The target is the addiction module toxin RelE from the Patescibacteria group.

Target sequence: MQGNYSVQIEDFAERHFIKSFQKKYKAHWDITLRAITAELERIDMLLKTDRAETMCDVGGIRIVKTKFKVVKTKESAKTSGNRCIVAWHPDKQFVYVLLIYGKTDLSGSNETAQWTKLVKENYPQYSKIL

Starting nanobody, numbered sequentially along the chain: EVQLQASGGGFVQPGGSLRLSCAASGSTFSSYAMGWFRQAPGKEREFVSAIGLSAGGRSYYADSVKGRFTISRDNSKNTVYLQMNSLRAEDTATYYCAPARLNSYTARDGYWGQGTQVTVSS

Backbone model:
Amino acid sequence: MQGNYSVQIEDFAERHFIKSFQKKYKAHWDITLRAITAELERIDMLLKTDRAETMCDVGGIRIVKTKFKVVKTKESAKTSGNRCIVAWHPDKQFVYVLLIYGKTDLSGSNETAQWTKLVKENYPQYSKIL
Amino acid sequence: EVQLQASGGGFVQPGGSLRLSCAASGSTFSSYAMGWFRQAPGKEREFVSAIGLSAGGRSYYADSVKGRFTISRDNSKNTVYLQMNSLRAEDTATYYCAPARLNSYTARDGYWGQGTQVTVSS
């Protein structure tokens, strides 16, 4: 079993979220993003930890939420509020990073409803499985 | 704003080697896979190789170059490299670097920089 998956950051995630992290954390963000990518390349292993959770698993596609901290910060992955939403396509050996958000990026009180809405709006191919 | 400068081309005999470099500025290098593409006169640009975000990330190659070319990236220098060994006449082309989509082996729009000419001839 090879756990190495190809990881691709989608344009919406880069444009709407990564630039904010880059501005806020500068060089620490670059290192953090490489670590996030390395973890996602082994998403099958990451899902065995408390830092990742399958949100749905339909038609061989899994939507996964992961937790992360930015390097050199005092927060834990859990308390940071930082999350990735990814689509894992095991049959193609790909992981697509759909969203990368922090505590202040989602408005309102229901995190799951908010990120689900963003995914459906920006990635219609996943709307039927959420 | 991203600027991409490909360099390292030249004339070489069949069987020879060249190493191409692509230096990027701006934040885009750290967010994307990077790829090499080439275009021979009268032909469409074609995919050559790509490498994922991490320094030890996955490498991808067109079938025509597998085993002969090696892509690498140095994130501390914002630079991607293409080591080209066992060069053949059909490798003659202008080589370009660009941020890439790994699922389709295509360049992302709006990033085409200058290319570097590679000519393989006896």

All structures and outcomes here come from computed predictions, and none has been measured.

Is the first trial, L102H, predicted to strengthen or weaken binding?

Prediction: It is predicted to weaken it greatly. In CDR3 of the parent sequence (the best design so far), Leu102 packs against the target's Phe94 and hydrogen-bonds through its backbone to Gln8. With histidine, no reliable complex emerges. A polar ring is probably a poor substitute for leucine beside this aromatic residue.

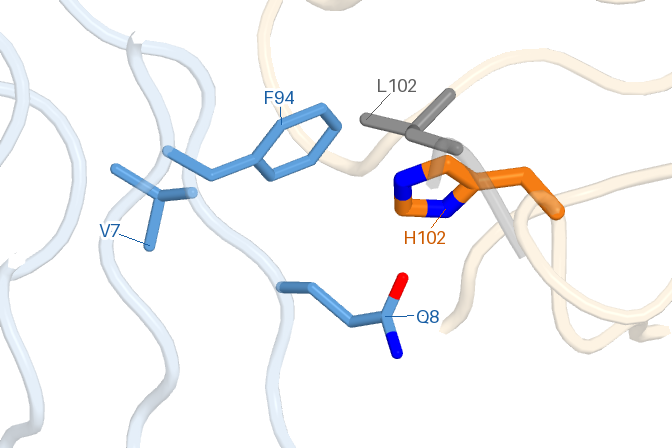
L102H near target Val7, Gln8 and Phe94, with the old side chain gray, the new one orange and target residues blue. Throughout, dashed lines are the polar contacts of just the one model drawn; the discussion ignores those that don't recur across predictions.

How would S27F + R108H change the interaction?

Prediction: It would weaken it sharply. The binder's Ser27 in CDR1 only grazes target Gln22, whereas Arg108 in CDR3 forms a salt bridge with Asp11 and hydrogen-bonds to the Ile9 backbone. The variant's position is uncertain. Shorter, mostly neutral histidine is unlikely to replace arginine, though Phe27 may also contribute.

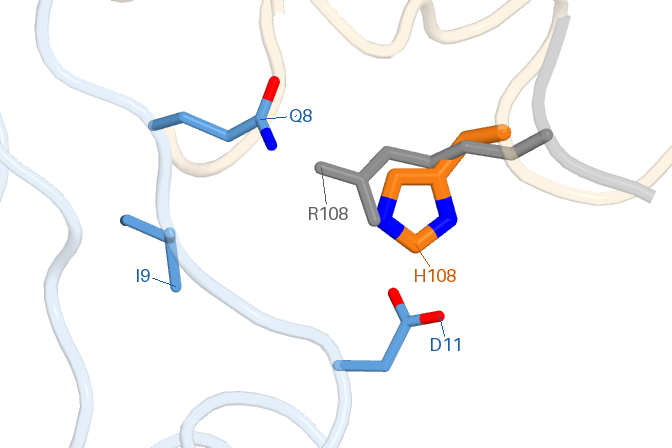
R108H, overlaid on the earlier pose, near target Gln8, Ile9 and Asp11.

Can I order L53F + L102R without worrying about losing binding?

Prediction: No, binding is expected to drop steeply, and the model finds no convincing arrangement. Both binder leucines make nonpolar contacts, Leu53 in CDR2 with target Ile9 and Thr37, and Leu102 with Phe94. Extra bulk at the first, charge at the second, or both could be responsible.

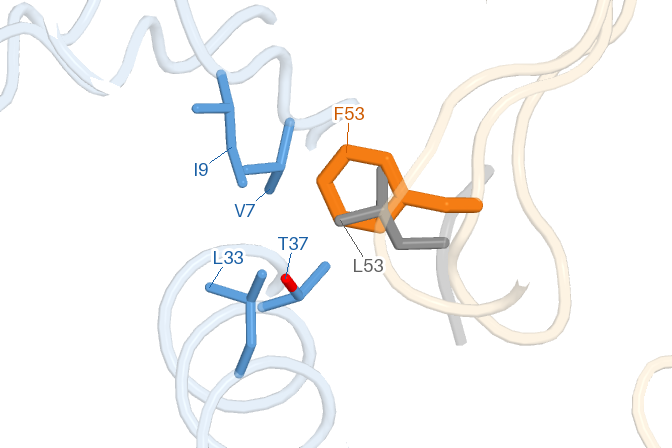
L53F near target Val7, Ile9, Leu33 and Thr37.

Would R58Y bind less well than the parent sequence?

Prediction: Yes, less well in the model. Arg58 in CDR2 hydrogen-bonds to the target's Asn4 backbone and Ser6, and rests against Tyr5. The variant cannot be placed with confidence. A rigid tyrosine probably cannot reproduce the bonds of a flexible arginine with several donors.

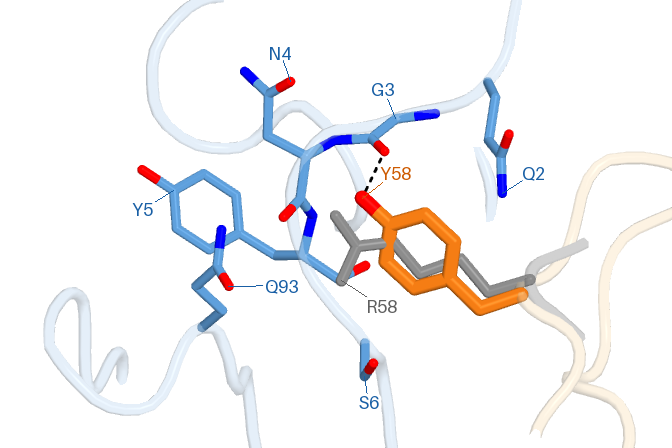
R58Y near target Asn4, Tyr5 and Ser6.

What is the call on G56S + N103G: keep, cut or indifferent?

Prediction: Cut; predicted binding is much worse, with no dependable pose. The binder's Gly56 in CDR2 has no steady contact, but Asn103 in CDR3 hydrogen-bonds to target Gln8 and packs against Phe94 and Tyr96. Glycine removes that side chain and may loosen the loop, although this trial cannot separate the two mutations.

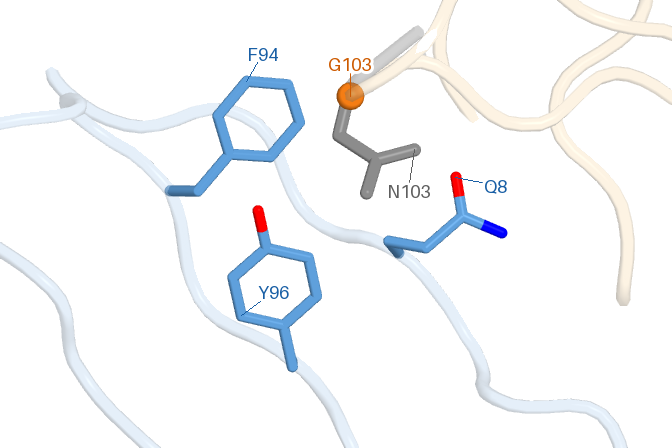
N103G near target Gln8, Phe94 and Tyr96.

Does R101E + R108N compromise binding?

Prediction: Yes, modelled binding is badly compromised. Both CDR3 arginines form salt bridges with the target's Asp11. One becomes negative and the other neutral, and no trustworthy complex remains. This acidic patch seems to favor a positive partner.

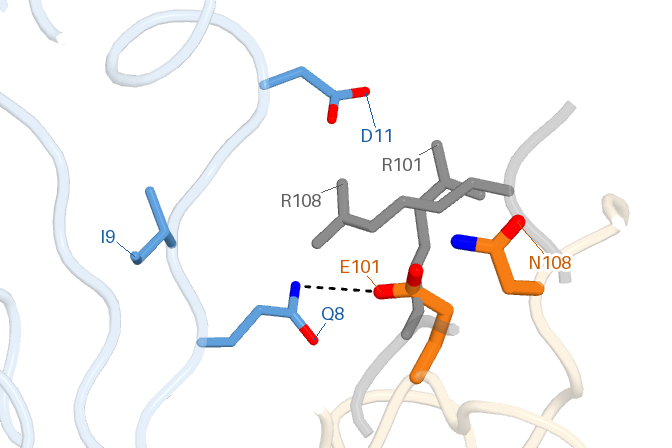
R101E + R108N near target Gln8, Ile9 and Asp11.

Is S54T + A100V predicted to strengthen or weaken binding?

Prediction: It is predicted to strengthen it, and both mutations enter the parent sequence. The binder's Ser54 in CDR2 brushes target Glu41, and threonine also brushes Arg34. Position 100 in CDR3 makes no steady contact before or after, while binder Ser30 stops packing against target Asp30. These contacts do not explain the gain. The branched side chains might steady their loops, but neither can be credited alone.

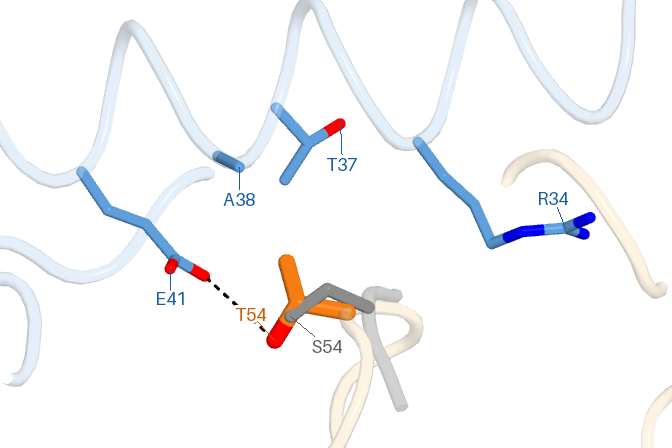
S54T near target Arg34, Thr37, Ala38 and Glu41.

How would G56S alone change the interaction?

Prediction: It would weaken it greatly. Neither glycine nor serine here holds a steady target contact, yet hydrogen bonds vanish elsewhere: binder Arg58 to target Ser6, and binder Asn103 to Gln8 and Tyr96. Glycine may permit a CDR2 backbone shape that serine disfavors. This mutation could therefore also have contributed to the loss with G56S + N103G.

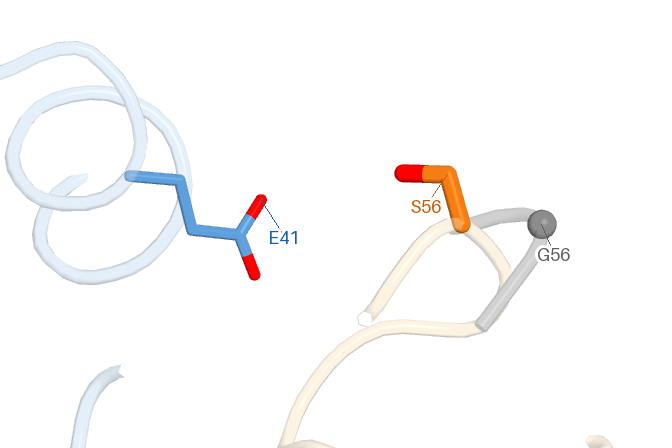
G56S near target Glu41.

Can I order L53V without worrying about losing binding?

Prediction: No, a large drop is expected. In this parent sequence Leu53 lies against Thr37 on a target helix, and with valine the pose becomes uncertain. Valine is also nonpolar, but it is shorter and branches nearer the backbone, so reach and shape probably matter.

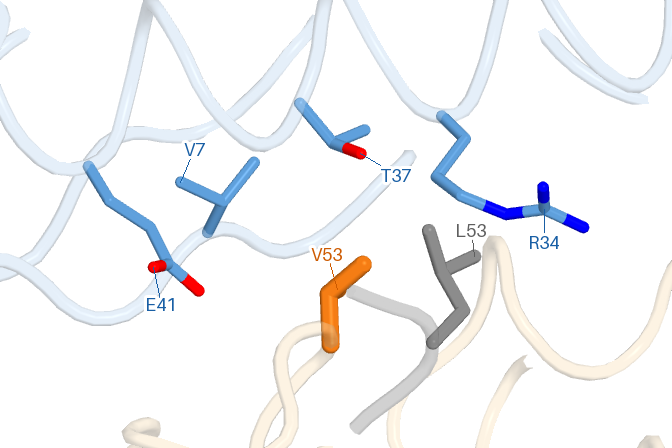
L53V near target Val7, Arg34, Thr37 and Glu41.

Would N103D bind less well than the parent sequence?

Prediction: No, it is predicted to bind far better, and Asp103 is carried forward. In the current parent sequence, Asn103 packs against target Phe94 and Tyr96, hydrogen-bonds to Tyr96 and makes a backbone bond to Gln8. Aspartate keeps all of this and adds a side-chain bond to Gln8. It has nearly the same shape, and its two accepting oxygens plausibly suit the glutamine amide and tyrosine hydroxyl.

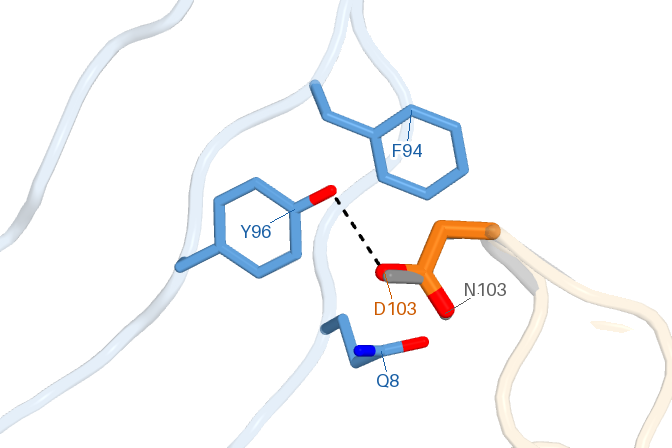
N103D near target Gln8, Phe94 and Tyr96.

What is the call on R101T: keep, cut or indifferent?

Prediction: Cut; computed binding worsens. The binder's Arg101 now packs against target Gln8 and forms its salt bridge with Glu10. Threonine keeps the packing but loses the bridge, and binder Asp103 loses a hydrogen bond to Gln8. Arginine appears both to pair with the acid and to support its CDR3 neighbor.

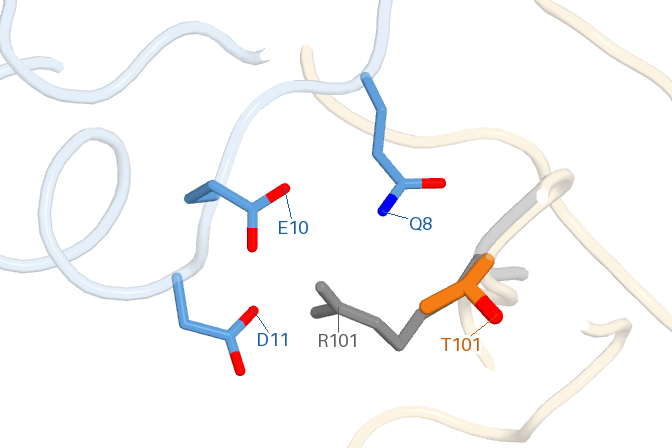
R101T near target Gln8, Glu10 and Asp11.

Does Y32E + L53K compromise binding?

Prediction: Yes, severely in the model, which settles on no clear pose. Tyr32 in CDR1 hydrogen-bonds to target Asp11 and packs against Glu14, so glutamate would face two like charges. Lysine puts a charge where binder Leu53 meets Ile9 and Thr37. Either could account for the loss.

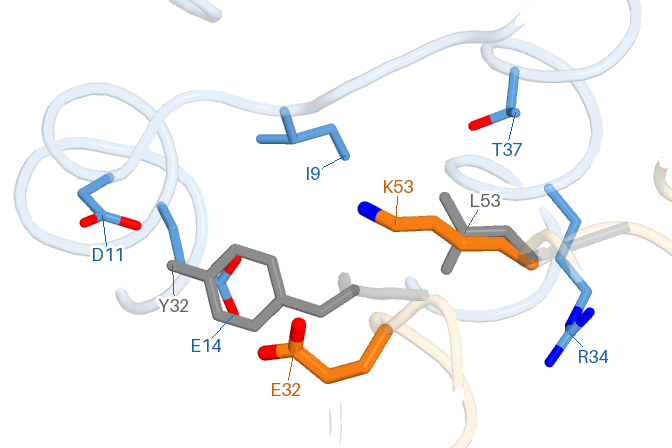
Y32E + L53K near target Ile9, Asp11, Glu14, Arg34 and Thr37.

Is T28I + R101Y predicted to strengthen or weaken binding?

Prediction: It is predicted to weaken it greatly. The binder's Thr28 in CDR1 rests on target Glu14, while isoleucine finds no steady partner. The nanobody adopts a different pose, with Tyr101 against Thr112 and Thr116 in place of arginine's contacts with Gln8 and Glu10. Losing the salt bridge may help unseat it.

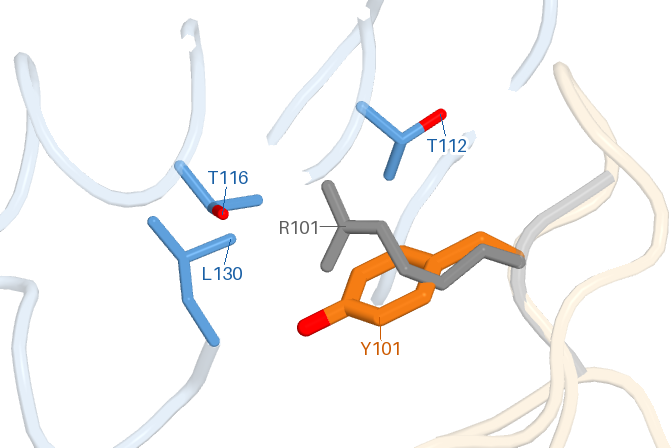
R101Y near target Thr112, Thr116 and Leu130, with the old binder overlaid on the new pose.

How would T28I alone change the interaction?

Prediction: It likely wouldn't change it, and the parent sequence keeps Thr28. The contact with target Glu14 disappears, while binder Ser30 gains packing against target Asp30. That tolerance points to R101Y as the likelier cause of the previous loss, though it is not tested alone.

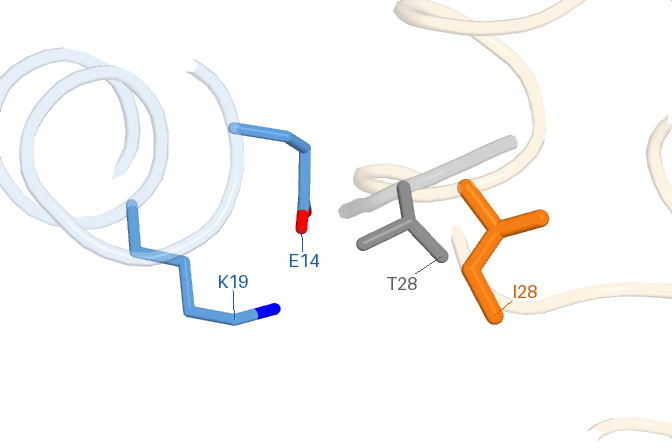
T28I near target Glu14 and Lys19.

Can I order S30R + D103Q without worrying about losing binding?

Prediction: No, binding is expected to fall sharply, and the complex is poorly defined. Ser30 in CDR1 hydrogen-bonds to target Asp30, and arginine, despite its complementary charge, may be too large there. Glutamine is neutral and longer than binder Asp103, which could upset the bonds to Gln8 and Tyr96. Their separate effects are unknown.

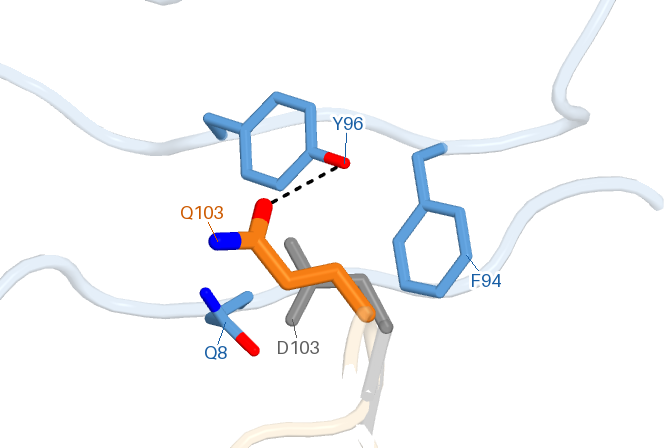
D103Q near target Gln8, Phe94 and Tyr96.

Would S31D bind less well than the parent sequence?

Prediction: Yes, much less well in the model, with no credible pose. Ser31 in CDR1 lightly touches target Ile9, Glu14, Ile18 and Leu33. Aspartate would put a negative charge among three nonpolar side chains and an acid, a likely mismatch even where the existing contact is faint.

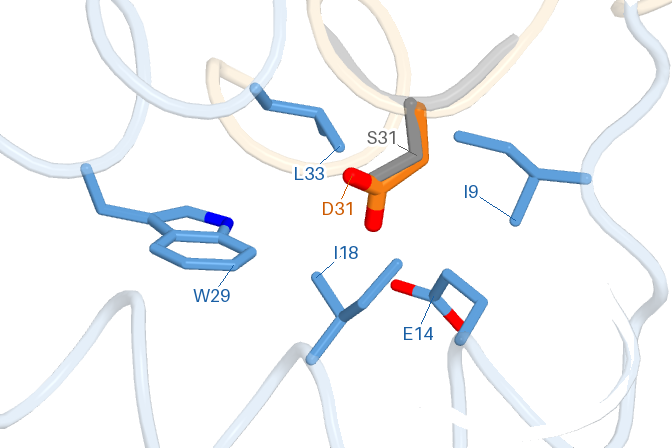
S31D, overlaid on the earlier pose, near target Ile9, Glu14, Ile18, Trp29 and Leu33.

The best design overall carries S54T + A100V + N103D. It is predicted to bind far better than the starting nanobody, with a confidently modelled interface.

Final sequence: EVQLQASGGGFVQPGGSLRLSCAASGSTFSSYAMGWFRQAPGKEREFVSAIGLTAGGRSYYADSVKGRFTISRDNSKNTVYLQMNSLRAEDTATYYCAPVRLDSYTARDGYWGQGTQVTVSS

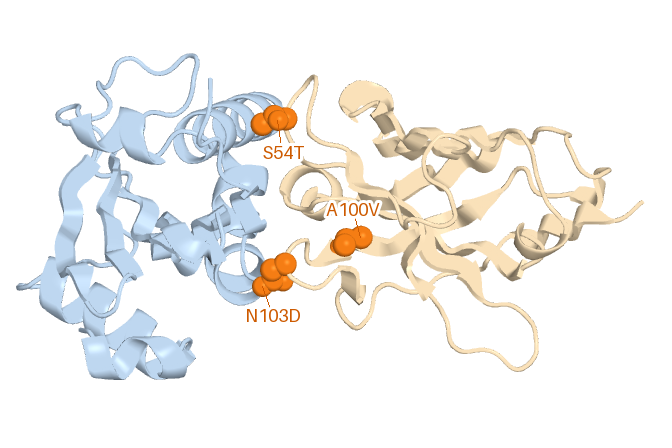
The final complex, with the target pale blue, the binder pale orange and the changed side chains as orange spheres.

The predictions favor a CDR3 that grips the target's strands at Gln8, Phe94 and Tyr96, using nonpolar leucine at binder position 102 and a short hydrogen-bond acceptor, preferably aspartate, at 103. Beside them, arginines at 101 and 108 pair with the target's Glu10 and Asp11.

In CDR2 they favor leucine at 53 against target Ile9 and Thr37, glycine at 56, and arginine at 58 bonding to Asn4 and Ser6, with framework Tyr60 also reaching Ser6. Thr54, which ends up against target Thr37 and Ala38, is supported only together with Val100. In CDR1, Tyr32 bonds to target Asp11, Ser30 bonds to target Asp30, and small, neutral serine suits position 31, while position 28 tolerates isoleucine.

The models argue against shortening Leu53, putting histidine at 102, giving up the interface arginines, or placing a negative charge at 31. They also caution against treating a residue such as Gly56 as free to change just because it makes no steady contact.